# Fitting a minibinder to a hydrolase's helices

The target was L-2-amino-thiazoline-4-carboxylic acid hydrolase from Pseudomonadota: MSDDRRDLIAQLKNRALVYLEVFDVLSEEFGAARAESLLARAIERRGRSAGRALAQFAPADFDGLCKAFLKGVPGEGALFAPELRRCDADGIEIQFHACPLKDAWEEAGLAPDRRATLCRIAGRVDKGMFEGAGFAIDNRTWTPGAQGCCFLAIRRA

The starting binder had 66 residues: GSEDDLLELLAAADFGDPEKFRKAFKKLIRNAKSYSGGDDSDDAILAAILFALDFVDFPEFRRRRS

In silico complex, binder last:
């Protein structure tokens, strides 16, 4: 594993642990339900800002959209083990098989339900990104017992 | 607090030290609640969260967010 790849993984894991600390503070202040809503909305807003770079592909340039999205993911996607299941005139479907963020939460000993909550929160970045770019998205994040990680289905708005 | 006060508070926090980060972020959230006049609007709270997340950078993003 190269030093650059190792550094990227470490930074993604640090992001995961900061999300955990932020969530726990918000939970103390507002309760768990509102904490999830607040943090997910902030992450969605960051995603929406990032999605402006993808707006050029709206409404239906799915080949261009897919290439640009994966290129912008850390390590050009490789760290998340993407499986492109569909990329055609009707949309994009991507199954991710790894997630350094989820790995960090597992290593920290979080119970499965807490890991799933943080996965839902972190996954809001994709909702923001693709909706902000002018597309519709269905994002299914990891839940306990699932094989793999997030699944993204992107289609015309 | 002003946005400059919030920036100063969080800039003193060390992201390599979870206890310092937690303390600074708690202060940031409490100031945001006071600034907004309560819980009727989430805007100040969301801004505080977004500010705190800016310190979770990849090396390339760091030079863009100094």
């Amino acid at each position: 594993m190269s030093d650059d790849r190792r550094d990227l993984i470490a930074q993604l894991k640090n992001r995961a642990l900061v999300y955990l600390e932020v969530f726990d503070v918000l939970s103390e202040e507002f309760g768990a339900a509102r904490a999830e809503s607040l943090l997910a909305r902030a992450i969605e807003r960051r995603g929406r800002s990032a999605g402006r770079a993808l707006a050029q592909f709206a409404p239906a340039d799915f080949d261009g959209l897919c290439k640009a999205f994966l290129k912008g993911v850390p390590g050009e996607g490789a760290l998340f083990a993407p499986e492109l299941r569909r990329c055609d005139a009707d949309g994009i479907e991507i199954q991710f098989h790894a997630c350094p963020l989820k790995d960090a939460w597992e290593e920290a000993g979080l119970a499965p339900d807490r890991r799933a909550t943080l996965c839902r929160i972190a996954g809001r970045v994709d909702k923001g990104m693709f909706e902000g770019a002018g597309f519709a998205i269905d994002n299914r994040t990891w839940t306990p017992g699932a094989q793999g990680c997030c699944f993204l289905a992107i289609r015309r708005a | 607090g002003s946005e400059d006060d919030l920036l100063e508070l969080l800039a003193a926090a060390d992201f390599g030290d979870p206890e310092k980060f937690r303390k600074a972020f708690k202060k940031l959230i409490r100031n945001a609640k006071s600034y907004s006049g309560g819980d009727d609007s989430d805007d100040a709270i969301l801004a505080a969260i977004l500010f705190a997340l800016d310190f979770v950078d990849f090396p390339e993003f760091r030079r863009r967010r100094s």

The binder's second and third helices lay against a helical patch of the target, where nonpolar V18, V22, V25, L26, F30 and L38 were bordered by glutamates and arginines. Each design added swaps to the template, the best binder so far. All structures and outcomes here are computed predictions, untested by experiment.

## The nonpolar patch

The predicted verdict on I29A/R30S/L46F was a setback. On binder helix 2, A29 only grazed a surface that isoleucine had covered, and S30 gave up the salt bridge to target E29. On helix 3, F46 kept target R41 but lost L38 and A42, suggesting that the ring fitted poorly.

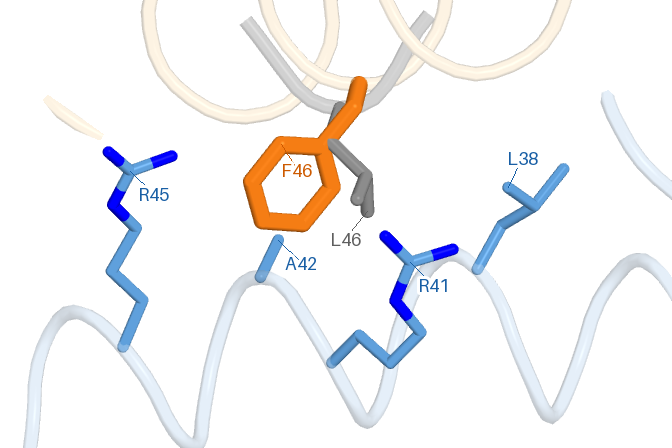
L46F beside target L38, R41, A42 and R45, with the old side chain gray, the new one orange and the target blue. In every panel, a dashed line is a polar contact in that particular model; the text counts only contacts that most of the models share.

The F25V/I49V/R65Q variant was predicted to bind less strongly. Both valines reached less of the target: position 25 lost V22 and L26, and position 49 lost L38. Thinner nonpolar coverage was the likely cost, since loop position 65 made no lasting contact either way.

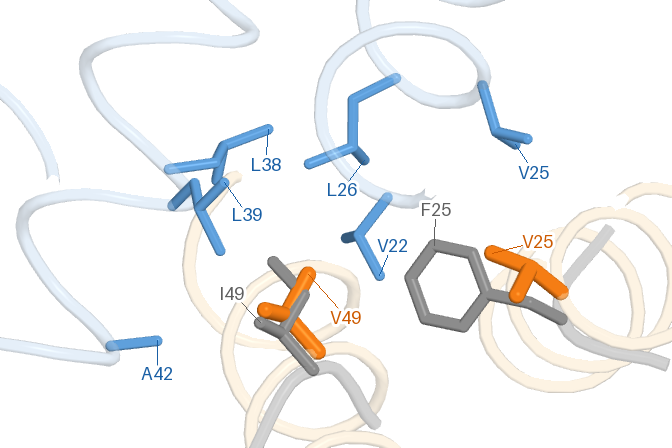
I49V and F25V near target V22, V25, L26 and L38.

Relative to the template, F21Y/F25R/R30K greatly weakened the predicted association, and the binder could not be placed reliably. Binder F25 had rested on target V22, V25 and L26, so burying a charge there is a plausible culprit, though it was not tried alone.

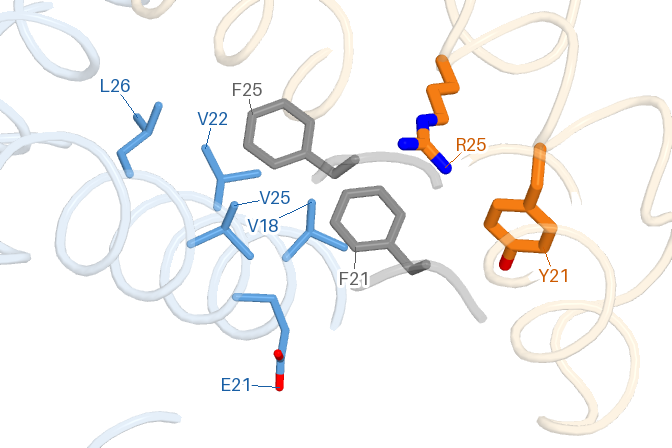
F25R and F21Y laid onto the earlier pose, near target V18, E21, V22, V25 and L26.

F21Y/D39W/F58N yielded a binder predicted to be about equivalent to the template, which stayed. Binder Y21 still covered target V18 and V22, although it lost E21, while positions 39 and 58 stayed clear of the target. Tyrosine thus looked tolerable, casting more suspicion on F25R in the previous design.

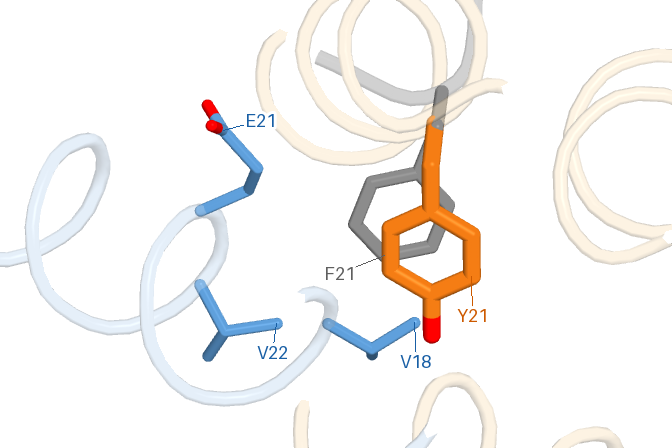
F21Y against target V18, E21 and V22.

## The charged borders

R22K/L50M/D54Q came out neutral in the predictions. The pose shifted, binder K22 lost arginine's salt bridges to target E21 and E28, and Q54 lost the one to target R46. Binder M50 kept leucine's partners. These bridges seemed dispensable here, perhaps because water competes well for exposed charges.

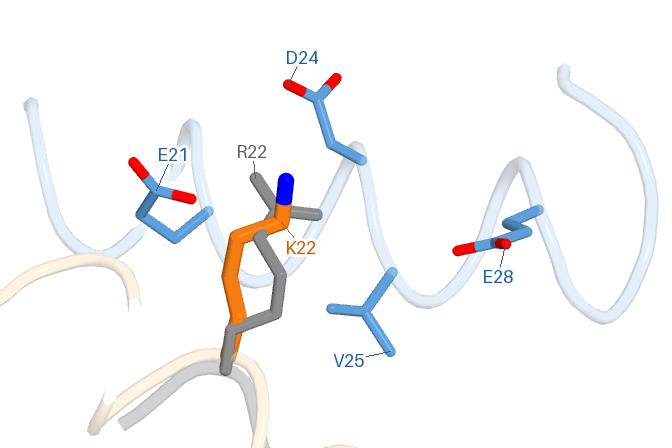
R22K near target E21, D24, V25 and E28.

The I29L/L50I/D57L variant was expected to bind about as strongly as the template. Binder L29 retained only target L26, and I50 lost target R46, but L57 in the loop found target R15 and V18. Gains and losses may have cancelled.

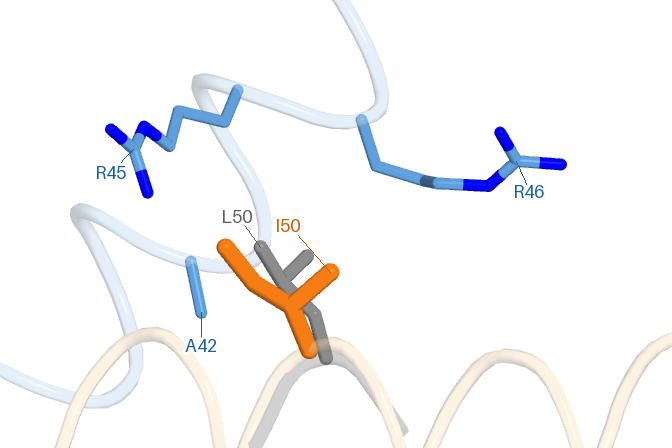
L50I beside target A42, R45 and R46.

F15Y/I29A/D42A sharply weakened the modelled association and left no trustworthy pose. Binder D42 had paired with target R34 and R41, which alanine cannot do, and I29A again trimmed a nonpolar contact. Position 15 had not engaged the target. The blame could not be divided among the swaps.

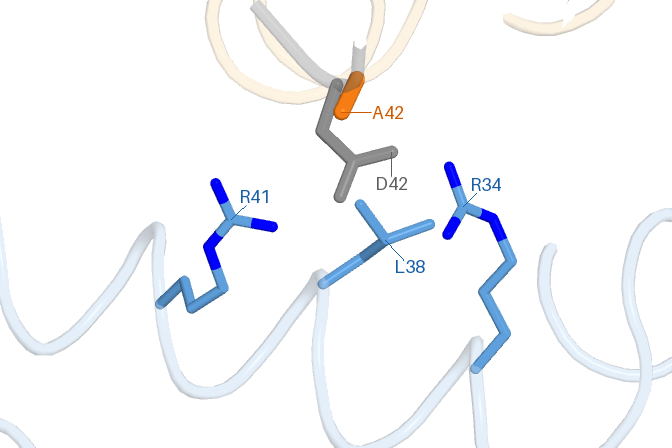
D42A near target R34, L38 and R41.

## The loop and the flanking helices

P18L/A52V/V56M yielded a binder predicted to be tighter, and it became the template. Near the start of helix 2, proline had only brushed target E21, whereas leucine lay against L17, V18 and E21. Loop residue M56 kept target R15 and V18 and added a backbone hydrogen bond to R15. Binder V52 made no steady contact. In the shifted pose, binder A13 also hydrogen-bonded through the backbone to target N14, so better seating at this end may explain the gain.

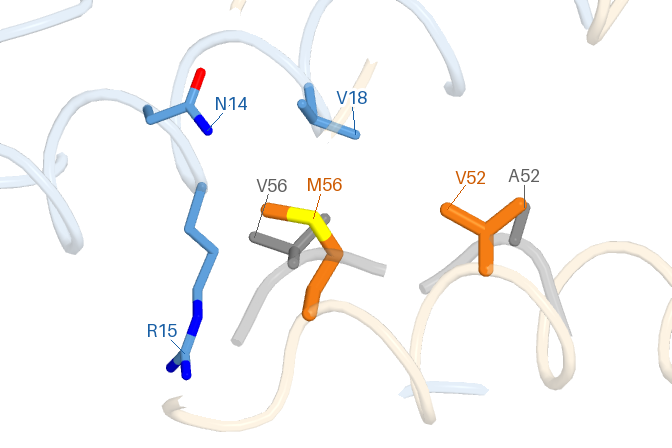
V56M and A52V, shown with target N14, R15 and V18.

For R22W/K33R/L46Q, the prediction was a setback. Binder W22 could not form arginine's salt bridges, and R33 let go of target E29 and F30. Binder Q46 hydrogen-bonded to the backbone of target L38 in place of a nonpolar contact. The pose moved, loosening the recent contacts of binder A13 and L18.

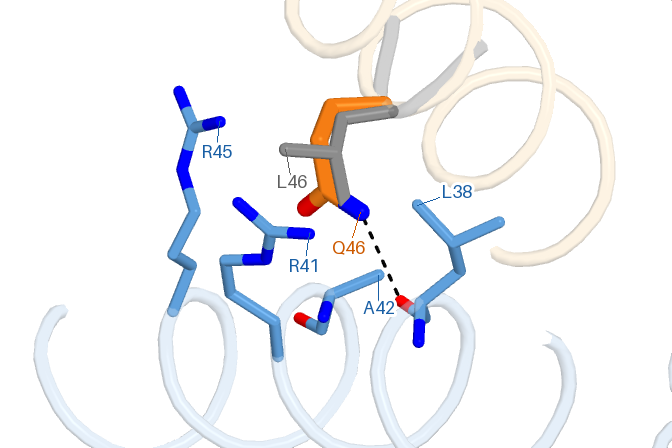
L46Q among target L38, R41, A42 and R45.

The D14V/I29V/L46V variant was predicted to bind more strongly, and it replaced the template. Binder V46 kept target L38, R41 and A42 and added R45, while V29 held target E29 and F30 but lost L26. Position 14 still only skimmed target N14. Target R41 switched its salt bridge from binder D42 to D43, and binder I49 gained target V22 and L39. Compact valines may have let the helices settle closer, though no swap was isolated.

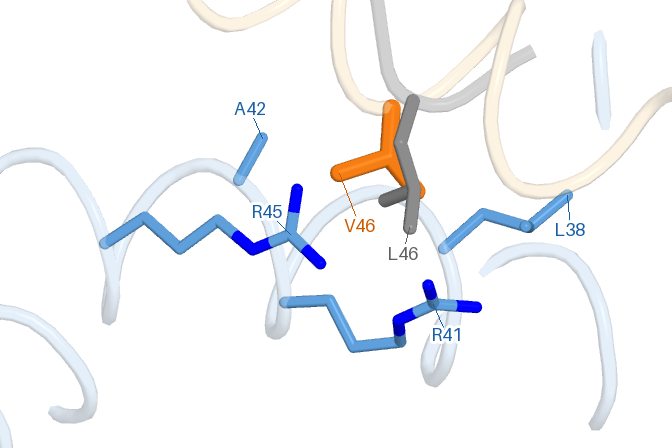
L46V among target L38, R41, A42 and R45.

## Along helices 2 and 3

Relative to this template, K33E/V46D/R62Y weakened the predicted association. Binder E33 put a negative charge beside target E29, where lysine had made a salt bridge. Binder D46 paired with target R41 and R45 but abandoned L38 and A42, and Y62 in the loop reached target Q11. The new bridges apparently did not repay the repulsion and lost nonpolar contact.

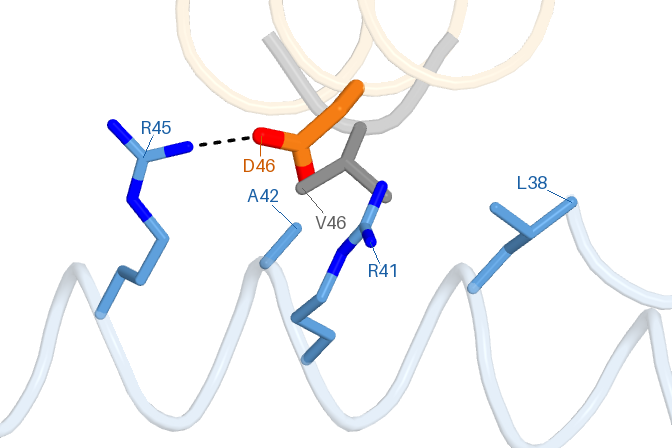
V46D beside target L38, R41, A42 and R45.

F21I/I45G/R62H yielded a far looser binder in the predictions, with no dependable pose. It removed the binder's ring over target V18 and V22, along with the side chain that met target F30. Glycine also tends to destabilize helices. Either swap could have mattered more than the one at peripheral position 62.

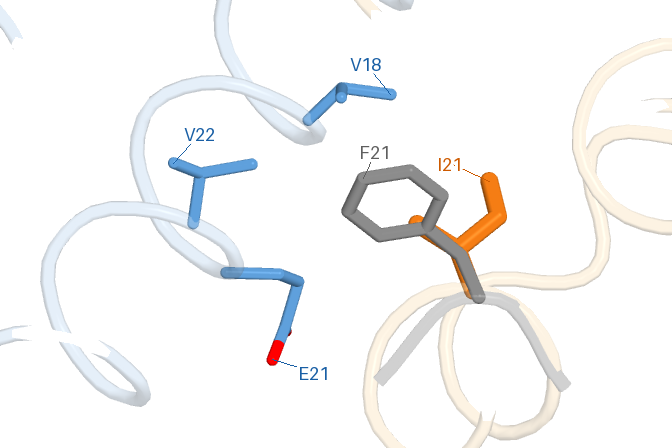
F21I near target V18, E21 and V22.

I49V/L50M/L53A amounted to a neutral change in the model, so the template stayed. Binder V49 lost target L39, and A53 lost I43 and R46 while keeping Y19. In exchange, M50 added target A42 and A53 made a backbone hydrogen bond to R15. That I49V was tolerated here hinted that F25V drove the earlier setback, although the template differed.

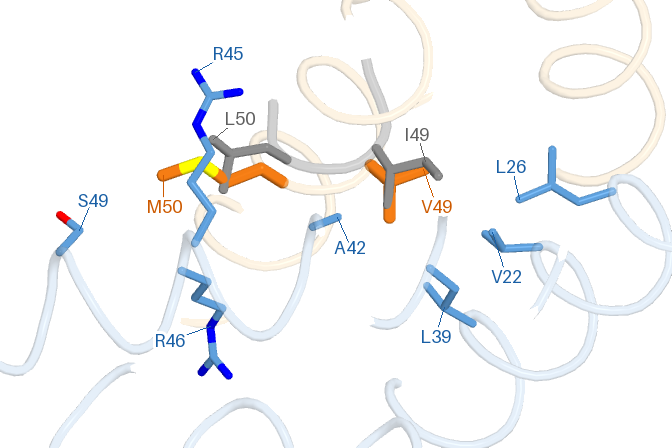
I49V and L50M near target V22, L39, A42, R45 and R46.

## The edges of the site

The L18K/M56S/R62M variant was predicted to bind less strongly. Binder K18 lost target L17, S56 kept only target V18, and M62 scarcely reached target P74. The pose shifted and binder A13 lost its hydrogen bond. This fitted the idea that positions 18 and 56 help seat the binder through nonpolar bulk.

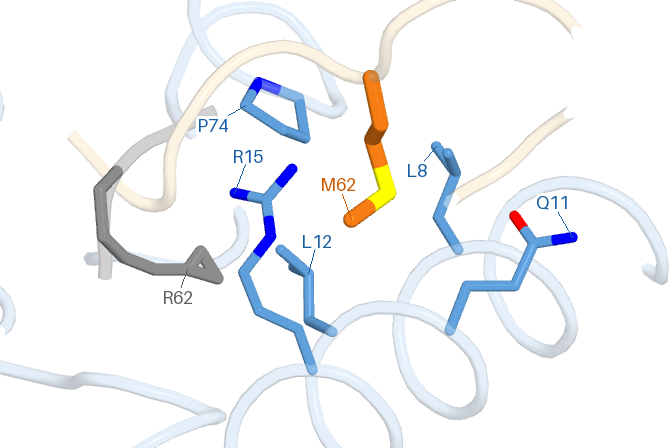
R62M near target L8, Q11, R15 and P74, with the old binder laid onto the new pose.

A13G/S41E/F61D weakened the modelled association. Binder G13 kept the backbone bond to target N14, E41 gained target F30 and a salt bridge to R34, and position 61 remained out of contact. The contacts did not explain the decline.

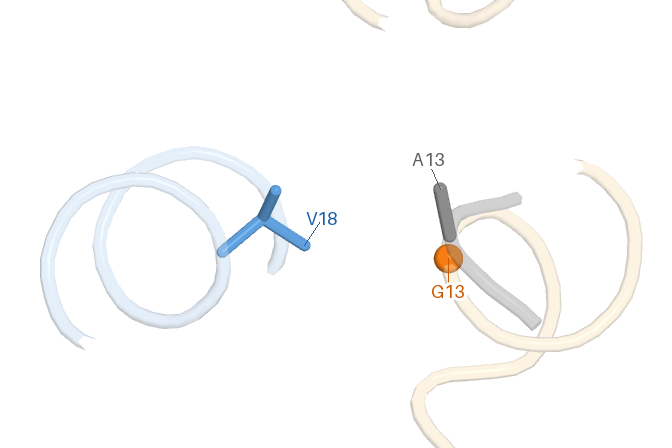
A13G near target V18.

G16L/R22M/F61W yielded a binder predicted to be much looser. Binder M22 lost the salt bridge to target E21 and the contact with V25, L16 drew away from target N14, and W61 found target L8 and Q11. The shifted pose cost binder A13, L18 and F21 contacts too. Replacing a flexible loop glycine may have contributed.

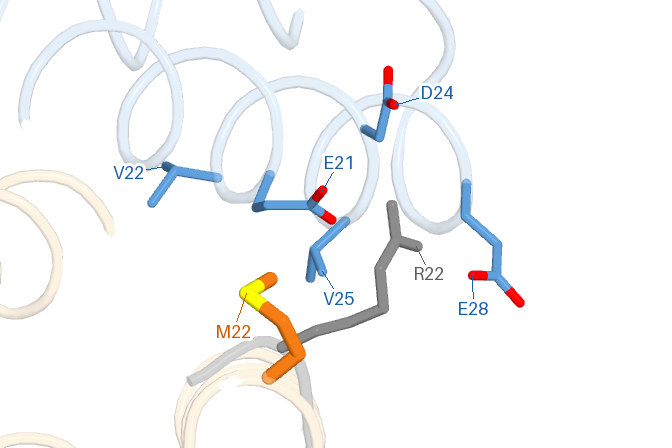
R22M near target E21, V22, V25 and E28.

## The face of helix 3

The predicted result for I45L/I49F/R64V was a setback. Binder L45 still met target F30, and F49 added target Y19 and I43, while loop residue V64 made only glancing contact. Binder V46 lost target R45. The ring may have crowded the interface, but the contacts alone did not account for the result.

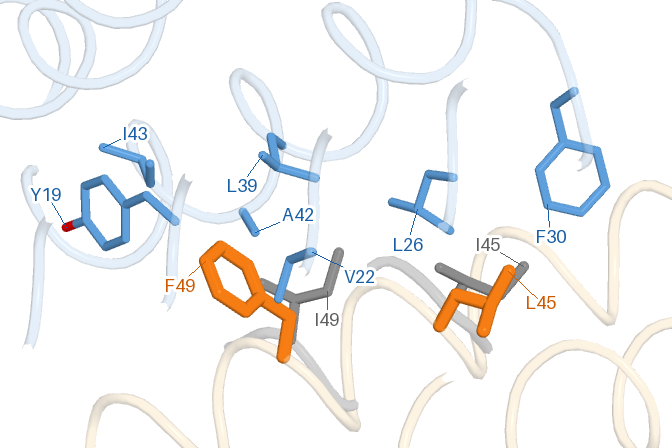
I49F and I45L near target Y19, V22, F30, L39, A42 and I43.

## The whole interface

The best design combined P18L/A52V/V56M with D14V/I29V/L46V. It had a confidently modelled interface and was predicted to bind far better than the start: GSEDDLLELLAAAVFGDLEKFRKAFKKLVRNAKSYSGGDDSDDAIVAAILFVLDFMDFPEFRRRRS

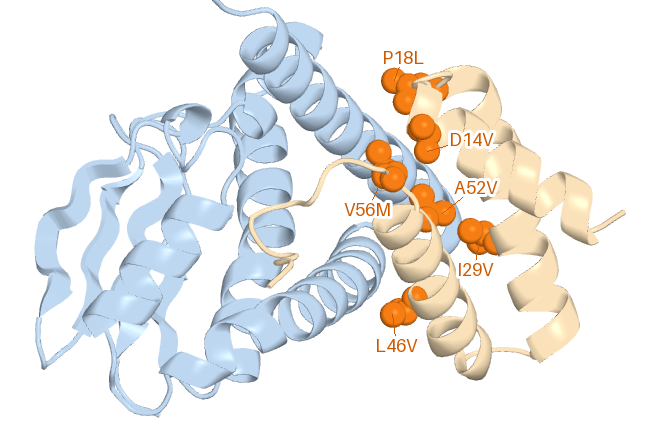
The final complex, with the target pale blue, the binder pale orange and the changed side chains as orange spheres.

## What this target wants

The predictions favor a nonpolar binder face with aromatic rings at 21 and 25, over target V18, V22, V25 and L26. They favor aliphatic side chains around them: valine at 29 and 46, isoleucine at 45 and 49, and leucine at 18 with methionine at 56 near target R15, L17 and V18. Binder positions 50 and 53 appear more forgiving.

At the borders, they favor positive binder residues at 22 and 33, facing target E21 and E29, and aspartates at 39, 42 and 43, facing target R34 and R41.

Swaps always came in groups, so the warnings are inferences. The predictions argue against charge at binder position 25, an acid at 33, alanine at 29, glycine at 45, polar residues at 46, and rings at 46 or 49. Extra salt bridges alone were no guarantee of a better design.